The surface that this nanobody covered on the DNRLRE domain-containing protein from Syntrophomonadaceae was made mostly of beta strands, with a few loop residues at its margins. It mixed serines and threonines with hydrophobic side chains and charges of both signs. No experiment stands behind what follows: structures and outcomes alike were computed.

Target sequence: MATRISWTTGPIASSSDMSSIRILGLNNTSYTRQVSVRLYDLSFTPKRQIFNNTYSLRPFETLTVNLDVSNLEAWEAQASAFSSSVRFYVTGRSSDGRNRPGTTVMNSELIRF

Starting nanobody: EVQLQASGGGLVQAGGSLRLSCAASGRTSSLYAMAWFRQAPGKEREFVTAILLDSGRTSYTDSVKGRFTISRDNAKNTVYLEMNSLKPEDTAVYYCATTEIVIPGRKPTPDAFDYWGQGTQVTVSS

Co-folded model of the target and the binder:
């Protein structure tokens, strides 16, 4: 049984121009893989989970999850899978749908935990 | 929450045209796709067409290809369905729906959509 691997953006501060985030997943394996995506509101102690879903991705399928963050002061996104060949990308989005500089967490910047 | 308002239905003769609108309001910033479904009396709700709101990429069920066109106006959070060359078999209640989550390449089903509008009746007489 493959070990579950998790990644986090760490804490990300919202800005007045950030309305949503986009989480991309890619199953870059030849097997069907379970992929979990989570979002936390960091205005609470302890942090409050506000989104948690699991998806079954067929070989080489992609996943797009858009999440509204317009009412959050700070957030953390997490993703999990049972293979390091499932990759993730997280970015904040402005109201015009473009990536916000400084809020993009490229795959290599997500911290494994 | 997201509210969807569908409009533009009515009675039209076969061969005619109608334009449906679906306006989204509320927490619309995370919406990713909008779709039209239809339900004829005694039948299950079936997929008609969808559009991805960021890219504008569209999909259609086979029976409406070439006759129906979906489009979007992101500034108004509204999608439109232009229905041409209407047939009596197009008679149904048309529902718009939206979702924040997409796995590309999968057939759209009603359970993939989180928010639904009230339907608008389209009746095509022969």
């Amino acid at each position: 049984m493959a070990t579950r691997i998790s990644w986090t953006t760490g804490p990300i501060a919202s800005s007045s121009d950030m309305s949503s985030i986009r989480i991309l997943g890619l199953n870059n394996t030849s097997y069907t893989r379970q992929v979990s995506v989570r979002l936390y509101d960091l205005s609470f102690t302890p942090k409050r989970q506000i989104f948690n879903n699991t998806y079954s991705l067929r070989p080489f399928e992609t996943l797009t999850v858009n999440l509204d963050v317009s009412n959050l002061e700070a957030w953390e996104a997490q993703a999990s899978a049972f293979s390091s060949s499932v990759r993730f990308y997280v970015t904040g989005r402005s109201s015009d749908g473009r990536n916000r500089p400084g809020t993009t967490v490229m795959n290599s910047e997500l911290i494994r935990f | 929450e997201v509210q969807l308002q569908a409009s533009g239905g009515g009675l039209v003769q076969a061969g005619g045209s109608l334009r449906l609108s679906c306006a989204a309001s509320g927490r619309t910033s995370s919406l990713y796709a909008m779709a039209w479904f239809r339900q004829a009396p005694g039948k299950e709700r079936e997929f008609v067409t969808a559009i991805l709101l960021d890219s504008g990429r569209t999909s259609y069920t086979d029976s409406v290809k070439g006759r129906f066109t979906i489009s979007r106006d992101n500034a108004k959070n509204t999608v439109y369905l232009e229905m041409n060359s209407l047939k009596p078999e197009d008679t149904a209640v048309y529902y718009c729906a939206t979702t924040e989550i997409v796995i590309p390449g999968r057939k759209p089903t009603p359970d993939a959509f989180d928010y639904w509008g009230q339907g608008t009746q389209v009746t095509v007489s022969s």

Numbering runs sequentially along each chain and follows no antibody scheme. Every swap was made in the nanobody, on the best design so far, called the template.

The first design combined R27G and L31K in CDR1, where R27 had rested against the target's D68 and L31 had only grazed its N66. In this variant, predicted recognition of the target was poorer. The model could not place it reliably, and neither swap could be blamed separately. The starting design remained the template.

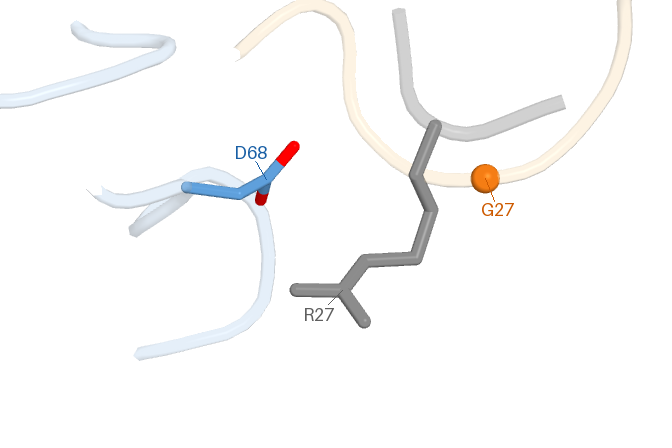
R27G near the target's D68, laid onto the template's pose, with the old side chain gray, the new one orange and target residues blue. These views use one predicted model apiece and draw its polar contacts as dashes; only those that persist from model to model count as bonds in the text.

Y32R replaced a CDR1 tyrosine that lay against the target's R22, T64 and N66. In the model, it appeared to leave the binder worse at binding, and it was dropped. No dependable pose emerged, though a positive charge so near the target's R22 may have been repelled.

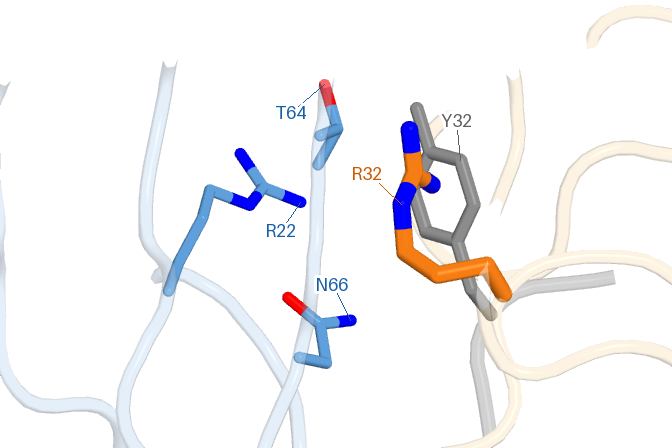
Y32R with the target's R22, T64 and N66.

S29K changed a CDR1 serine that hydrogen-bonded to the target's D68 and, through backbone, to its R93. The modeled complex suggested essentially unchanged binding. The lysine lost both bonds and leaned on the target's S19, which may have compensated. The template kept its serine.

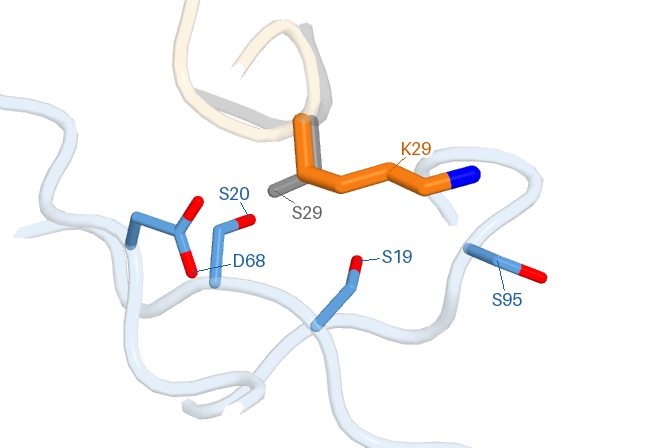
S29K with the target's S19, S20, D68 and S95.

R106I, in CDR3, removed an arginine that lay against the target's E61 in a salt bridge and hydrogen-bonded to the backbone of its S56, close to the like charge of its R58. The prediction placed this design below the template, and it was set aside. Its position on the target was uncertain. Isoleucine can make neither polar interaction, which probably cost more than any relief from repulsion returned.

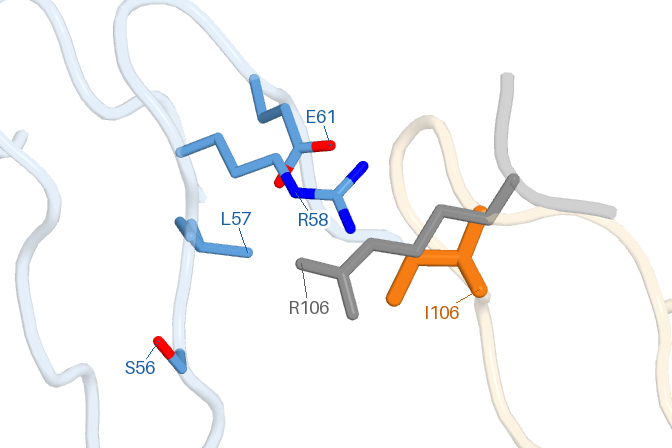
R106I laid onto the template's pose, with the target's S56, L57, R58 and E61.

L31R and Y32S came together, replacing the leucine that brushed the target's N66 and the tyrosine that covered its R22, T64 and N66. Predicted recognition was poorer, and neither swap was kept. With no trustworthy complex to inspect, the effect of the added charge could not be separated from that of the shortened side chain.

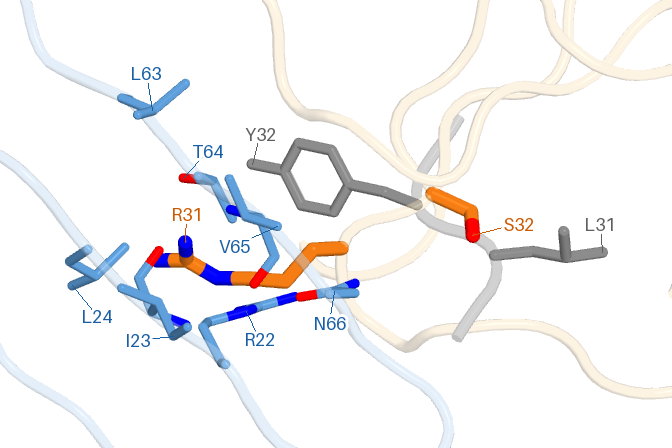
L31R and Y32S laid onto the template's pose, with the target's R22, I23, L24 and L63 through N66.

S29N was paired with P104L. The serine had bonded to the target's D68 and R93, while the CDR3 proline had made only glancing contact with its T62. In the model, the pair left the binder far better at binding, and this design became the template. N29 kept both bonds, added one to the target's S70 and touched its S19. L104 lay against the target's T62 and T64 and formed a backbone-to-backbone hydrogen bond with T62. Elsewhere, the binder's D54 gained contact with the target's G97, and its I103 lost contact with the target's L63. Asparagine reaches farther than serine, and leucine has the backbone NH that proline lacks, so either swap could have contributed.

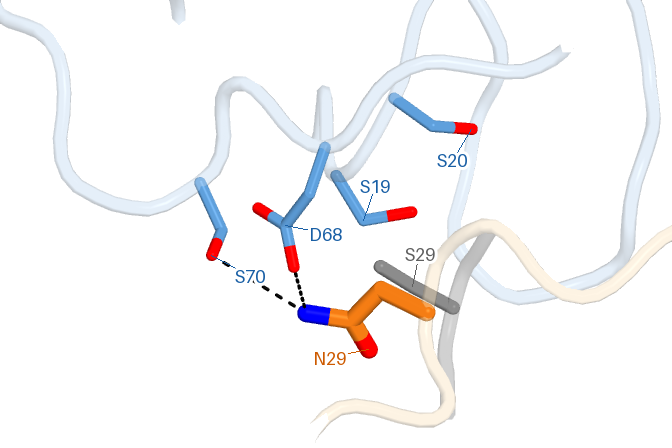
S29N with the target's S19, S20, D68 and S70.

The next design carried S30R and D54E. S30 had nestled against the target's N66, L67 and D68, and D54, in CDR2, had formed salt bridges with its R22 and R93 while touching G97. The calculation suggested much looser binding, so the template stood. No convincing pose was found. Arginine may have crowded the serine's site, or glutamate may have been too long for its own.

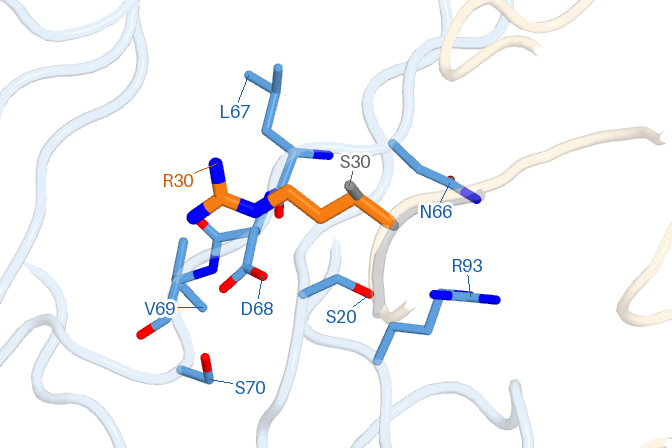
S30R laid onto the template's pose, with the target's S20, N66 through S70, and R93.

Y32W was also tried with D54E. In this template the tyrosine touched only the target's T64, and the aspartate still bridged R22 and R93 beside G97. The prediction put the pair far below the template, and both were discarded. Yet W32 covered the target's R22, T64 and N66 and hydrogen-bonded to T64, and E54 kept both salt bridges, though not the G97 contact. The binder's N29 traded its backbone bond with the target's R93 for a bond to the backbone of S19. These contacts did not explain so large a drop.

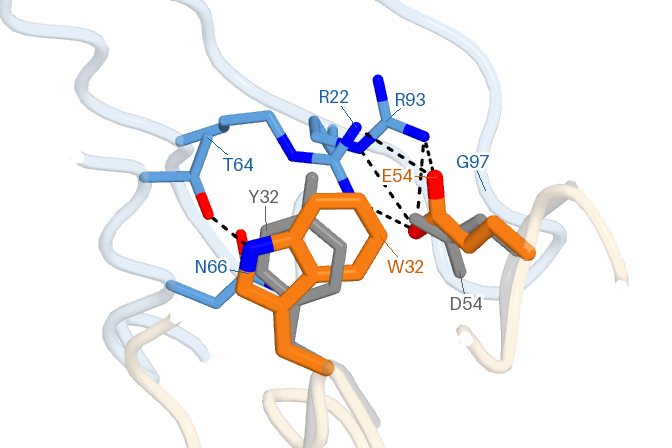
Y32W and D54E with the target's R22, T64, N66, R93 and G97.

R27S, on its own, shortened the arginine that rested on the target's D68. Predicted recognition was much poorer, and the arginine stayed. The model settled on no clear arrangement, so it could not show whether the missing contact or a change in the loop was responsible.

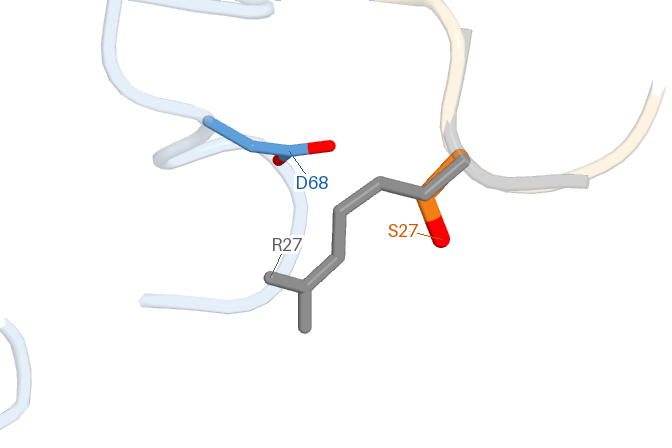
R27S laid onto the template's pose, with the target's D68.

R27Y and I101F put aromatic rings in place of the arginine beside the target's D68 and a CDR3 isoleucine seated on its Y55 and V65. In the model, they left the binder far worse at binding and were not retained. The pose was unreliable. Phenylalanine may have been too bulky for that hydrophobic patch, but the accompanying swap prevented a firm conclusion.

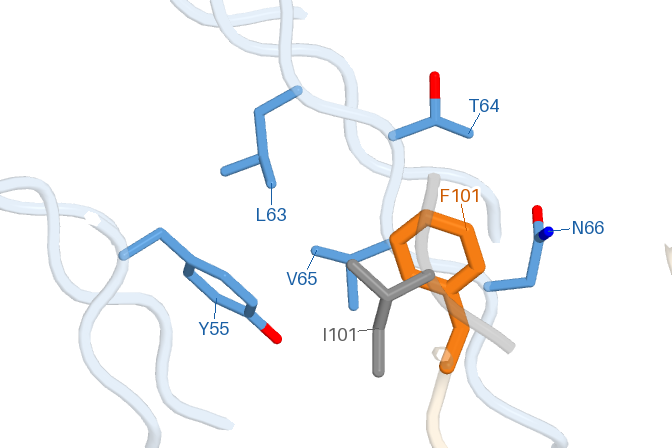
I101F with the target's Y55, L63, T64, V65 and N66.

R27P exchanged the same arginine, with its contact to the target's D68, for proline. Modeling suggested that this greatly loosened binding, and the template was unchanged. The variant could not be docked with any certainty. Proline restricts the backbone and might have distorted CDR1, although no contacts were available to support that.

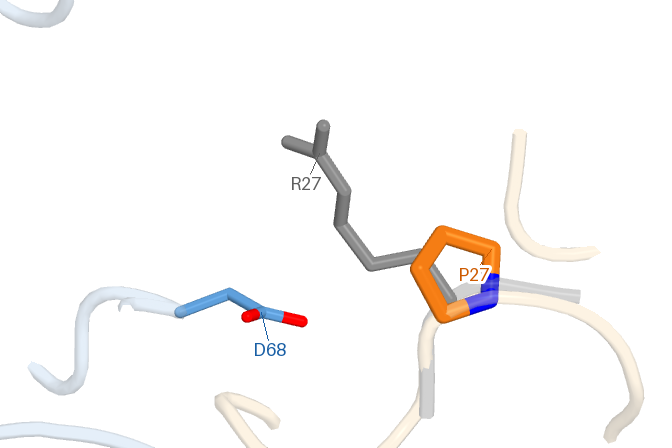
R27P laid onto the template's pose, with the target's D68.

I101V trimmed one carbon from the side chain lying on the target's Y55 and V65. The prediction placed it above the template, which it replaced. Valine touched the same two residues, so the contacts offered no explanation. Perhaps the smaller branched side chain sat more comfortably there while keeping the hydrophobic contact.

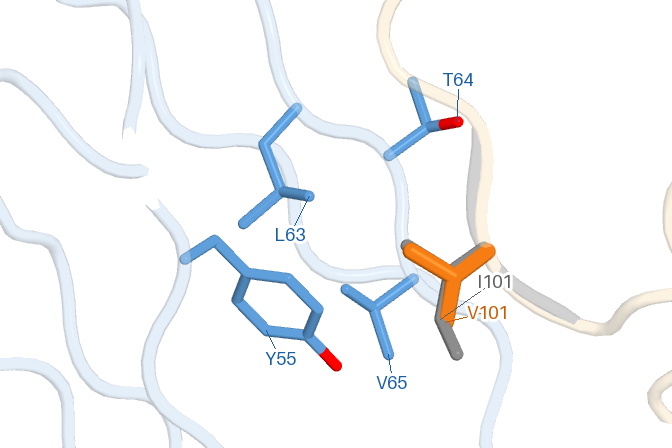
I101V with the target's Y55, L63, T64 and V65.

R27A removed an arginine that, in the new template, both touched the target's D68 and formed a salt bridge with it. Predicted recognition was about the same, and the swap was not adopted. Alanine made no lasting contact with the target, which implied that the salt bridge was dispensable here. Why serine had fared so differently, on the previous template, remained unexplained.

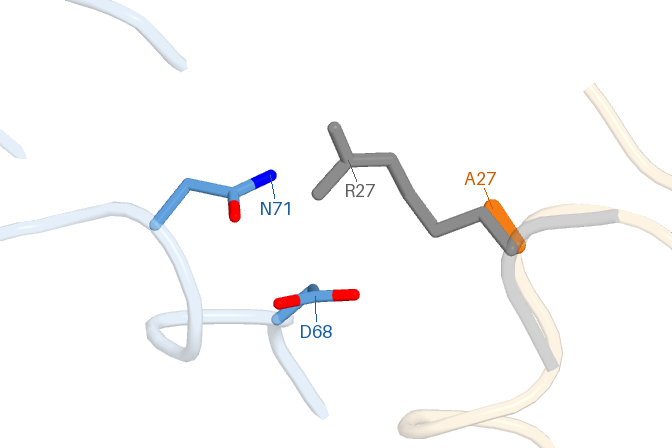
R27A with the target's D68 and N71.

Y32N put a small amide in place of the ring, which in this template lay against the target's R22, T64 and N66. In the model, it left the binder better at binding, and it was carried forward. N32 hydrogen-bonded to the target's R22 and T64 and to the T64 backbone, while staying against N66. The binder's L31 also gained a backbone bond to the target's N66. A compact, neutral group that both donates and accepts hydrogen bonds probably suited this polar patch better than a ring.

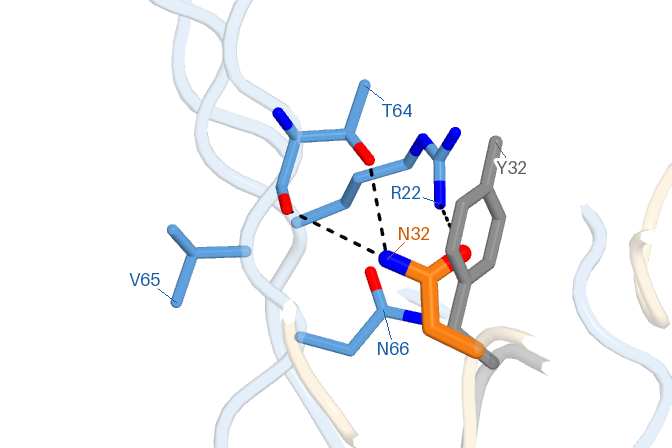
Y32N with the target's R22, T64, V65 and N66.

S30V and N32L made two CDR1 positions hydrophobic: the serine against the target's N66, L67 and D68, and the asparagine bonded to its R22 and T64. The modeled complex suggested much weaker binding, and both swaps were rejected. V30 kept the serine's neighbors and added a backbone bond to the target's N66, while L32 touched T64, V65 and N66 without any hydrogen bonds. Backbone bonds also vanished between the binder's N29 and the target's S20 and R93, and between its L31 and the target's N66. Loss of this polar network was the likely cause, though the swaps were not separated.

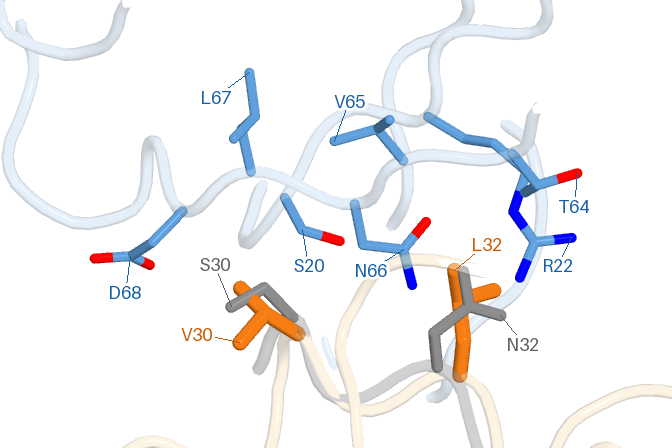
S30V and N32L with the target's S20, R22 and T64 through D68.

R27K kept the positive charge on the side chain beside the target's D68. The prediction placed it roughly level with the template, which stayed. Lysine only skimmed the target's D68 and N71, again suggesting that close contact from this position was not essential.

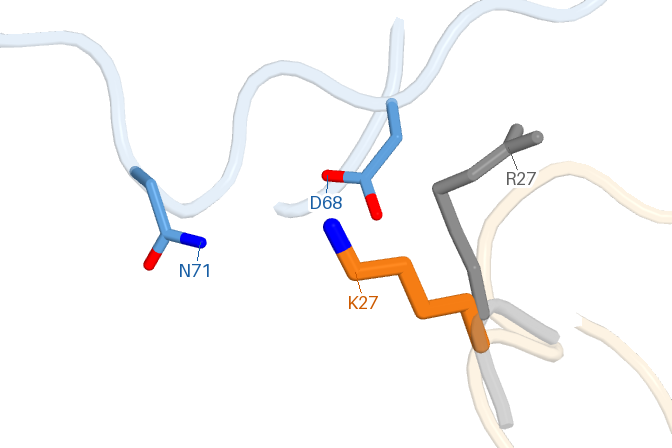
R27K with the target's D68 and N71.

E100S and I103F changed CDR3, where E100 had paired backbone to backbone with the target's N66 and I103 had lain on its L57 and E61. Predicted recognition was far poorer, and the pair was dropped. No credible pose resulted. Serine could in principle keep a backbone bond, so crowding by phenylalanine was plausible, but the glutamate may also have supported the loop.

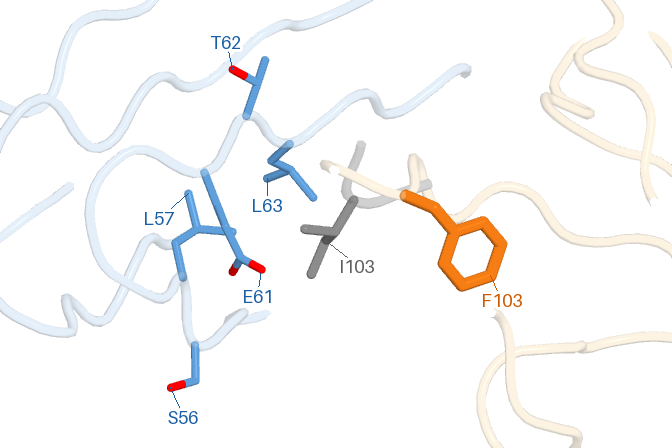
I103F laid onto the template's pose, with the target's S56, L57, E61, T62 and L63.

The best design overall carried S29N, Y32N, I101V and P104L. It was predicted to bind far better than the starting nanobody, and its interface was modeled with confidence.

Final nanobody: EVQLQASGGGLVQAGGSLRLSCAASGRTNSLNAMAWFRQAPGKEREFVTAILLDSGRTSYTDSVKGRFTISRDNAKNTVYLEMNSLKPEDTAVYYCATTEVVILGRKPTPDAFDYWGQGTQVTVSS

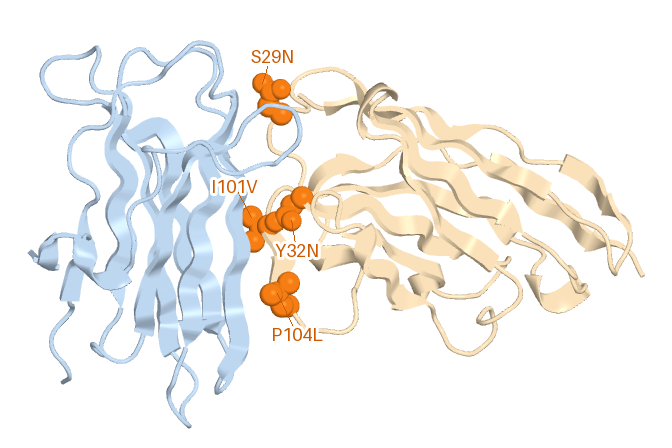
The whole final complex, with the target pale blue, the binder pale orange and the side chains that differ from the start as orange spheres.

The predictions favored a binder whose CDR3 paired with the target's strand, joining the backbones of E100, V102 and L104 to those of the target's N66, T64 and T62. That argues against proline at 104, although leucine was only tested alongside S29N. Modest aliphatic side chains served best nearby: valine at 101 on the target's Y55 and V65, and isoleucine at 103 on its L57 and E61. In CDR1, the favored residues were small, neutral and polar: asparagine at 32 for the target's R22 and T64, asparagine at 29 near its D68, and serine at 30. Two charge pairs appeared worth keeping, the binder's D54 with the target's R22 and R93, and its R106 with the target's E61.

The predictions disfavored arginine at 32, isoleucine at 106, and serine or proline at 27, even though position 27 tolerated alanine and lysine in later templates. Glutamate at 54, phenylalanine at 101 or 103, and larger or hydrophobic replacements at 30 appeared only in losing pairs, as did tryptophan and leucine at 32, so they warrant caution without being individually ruled out.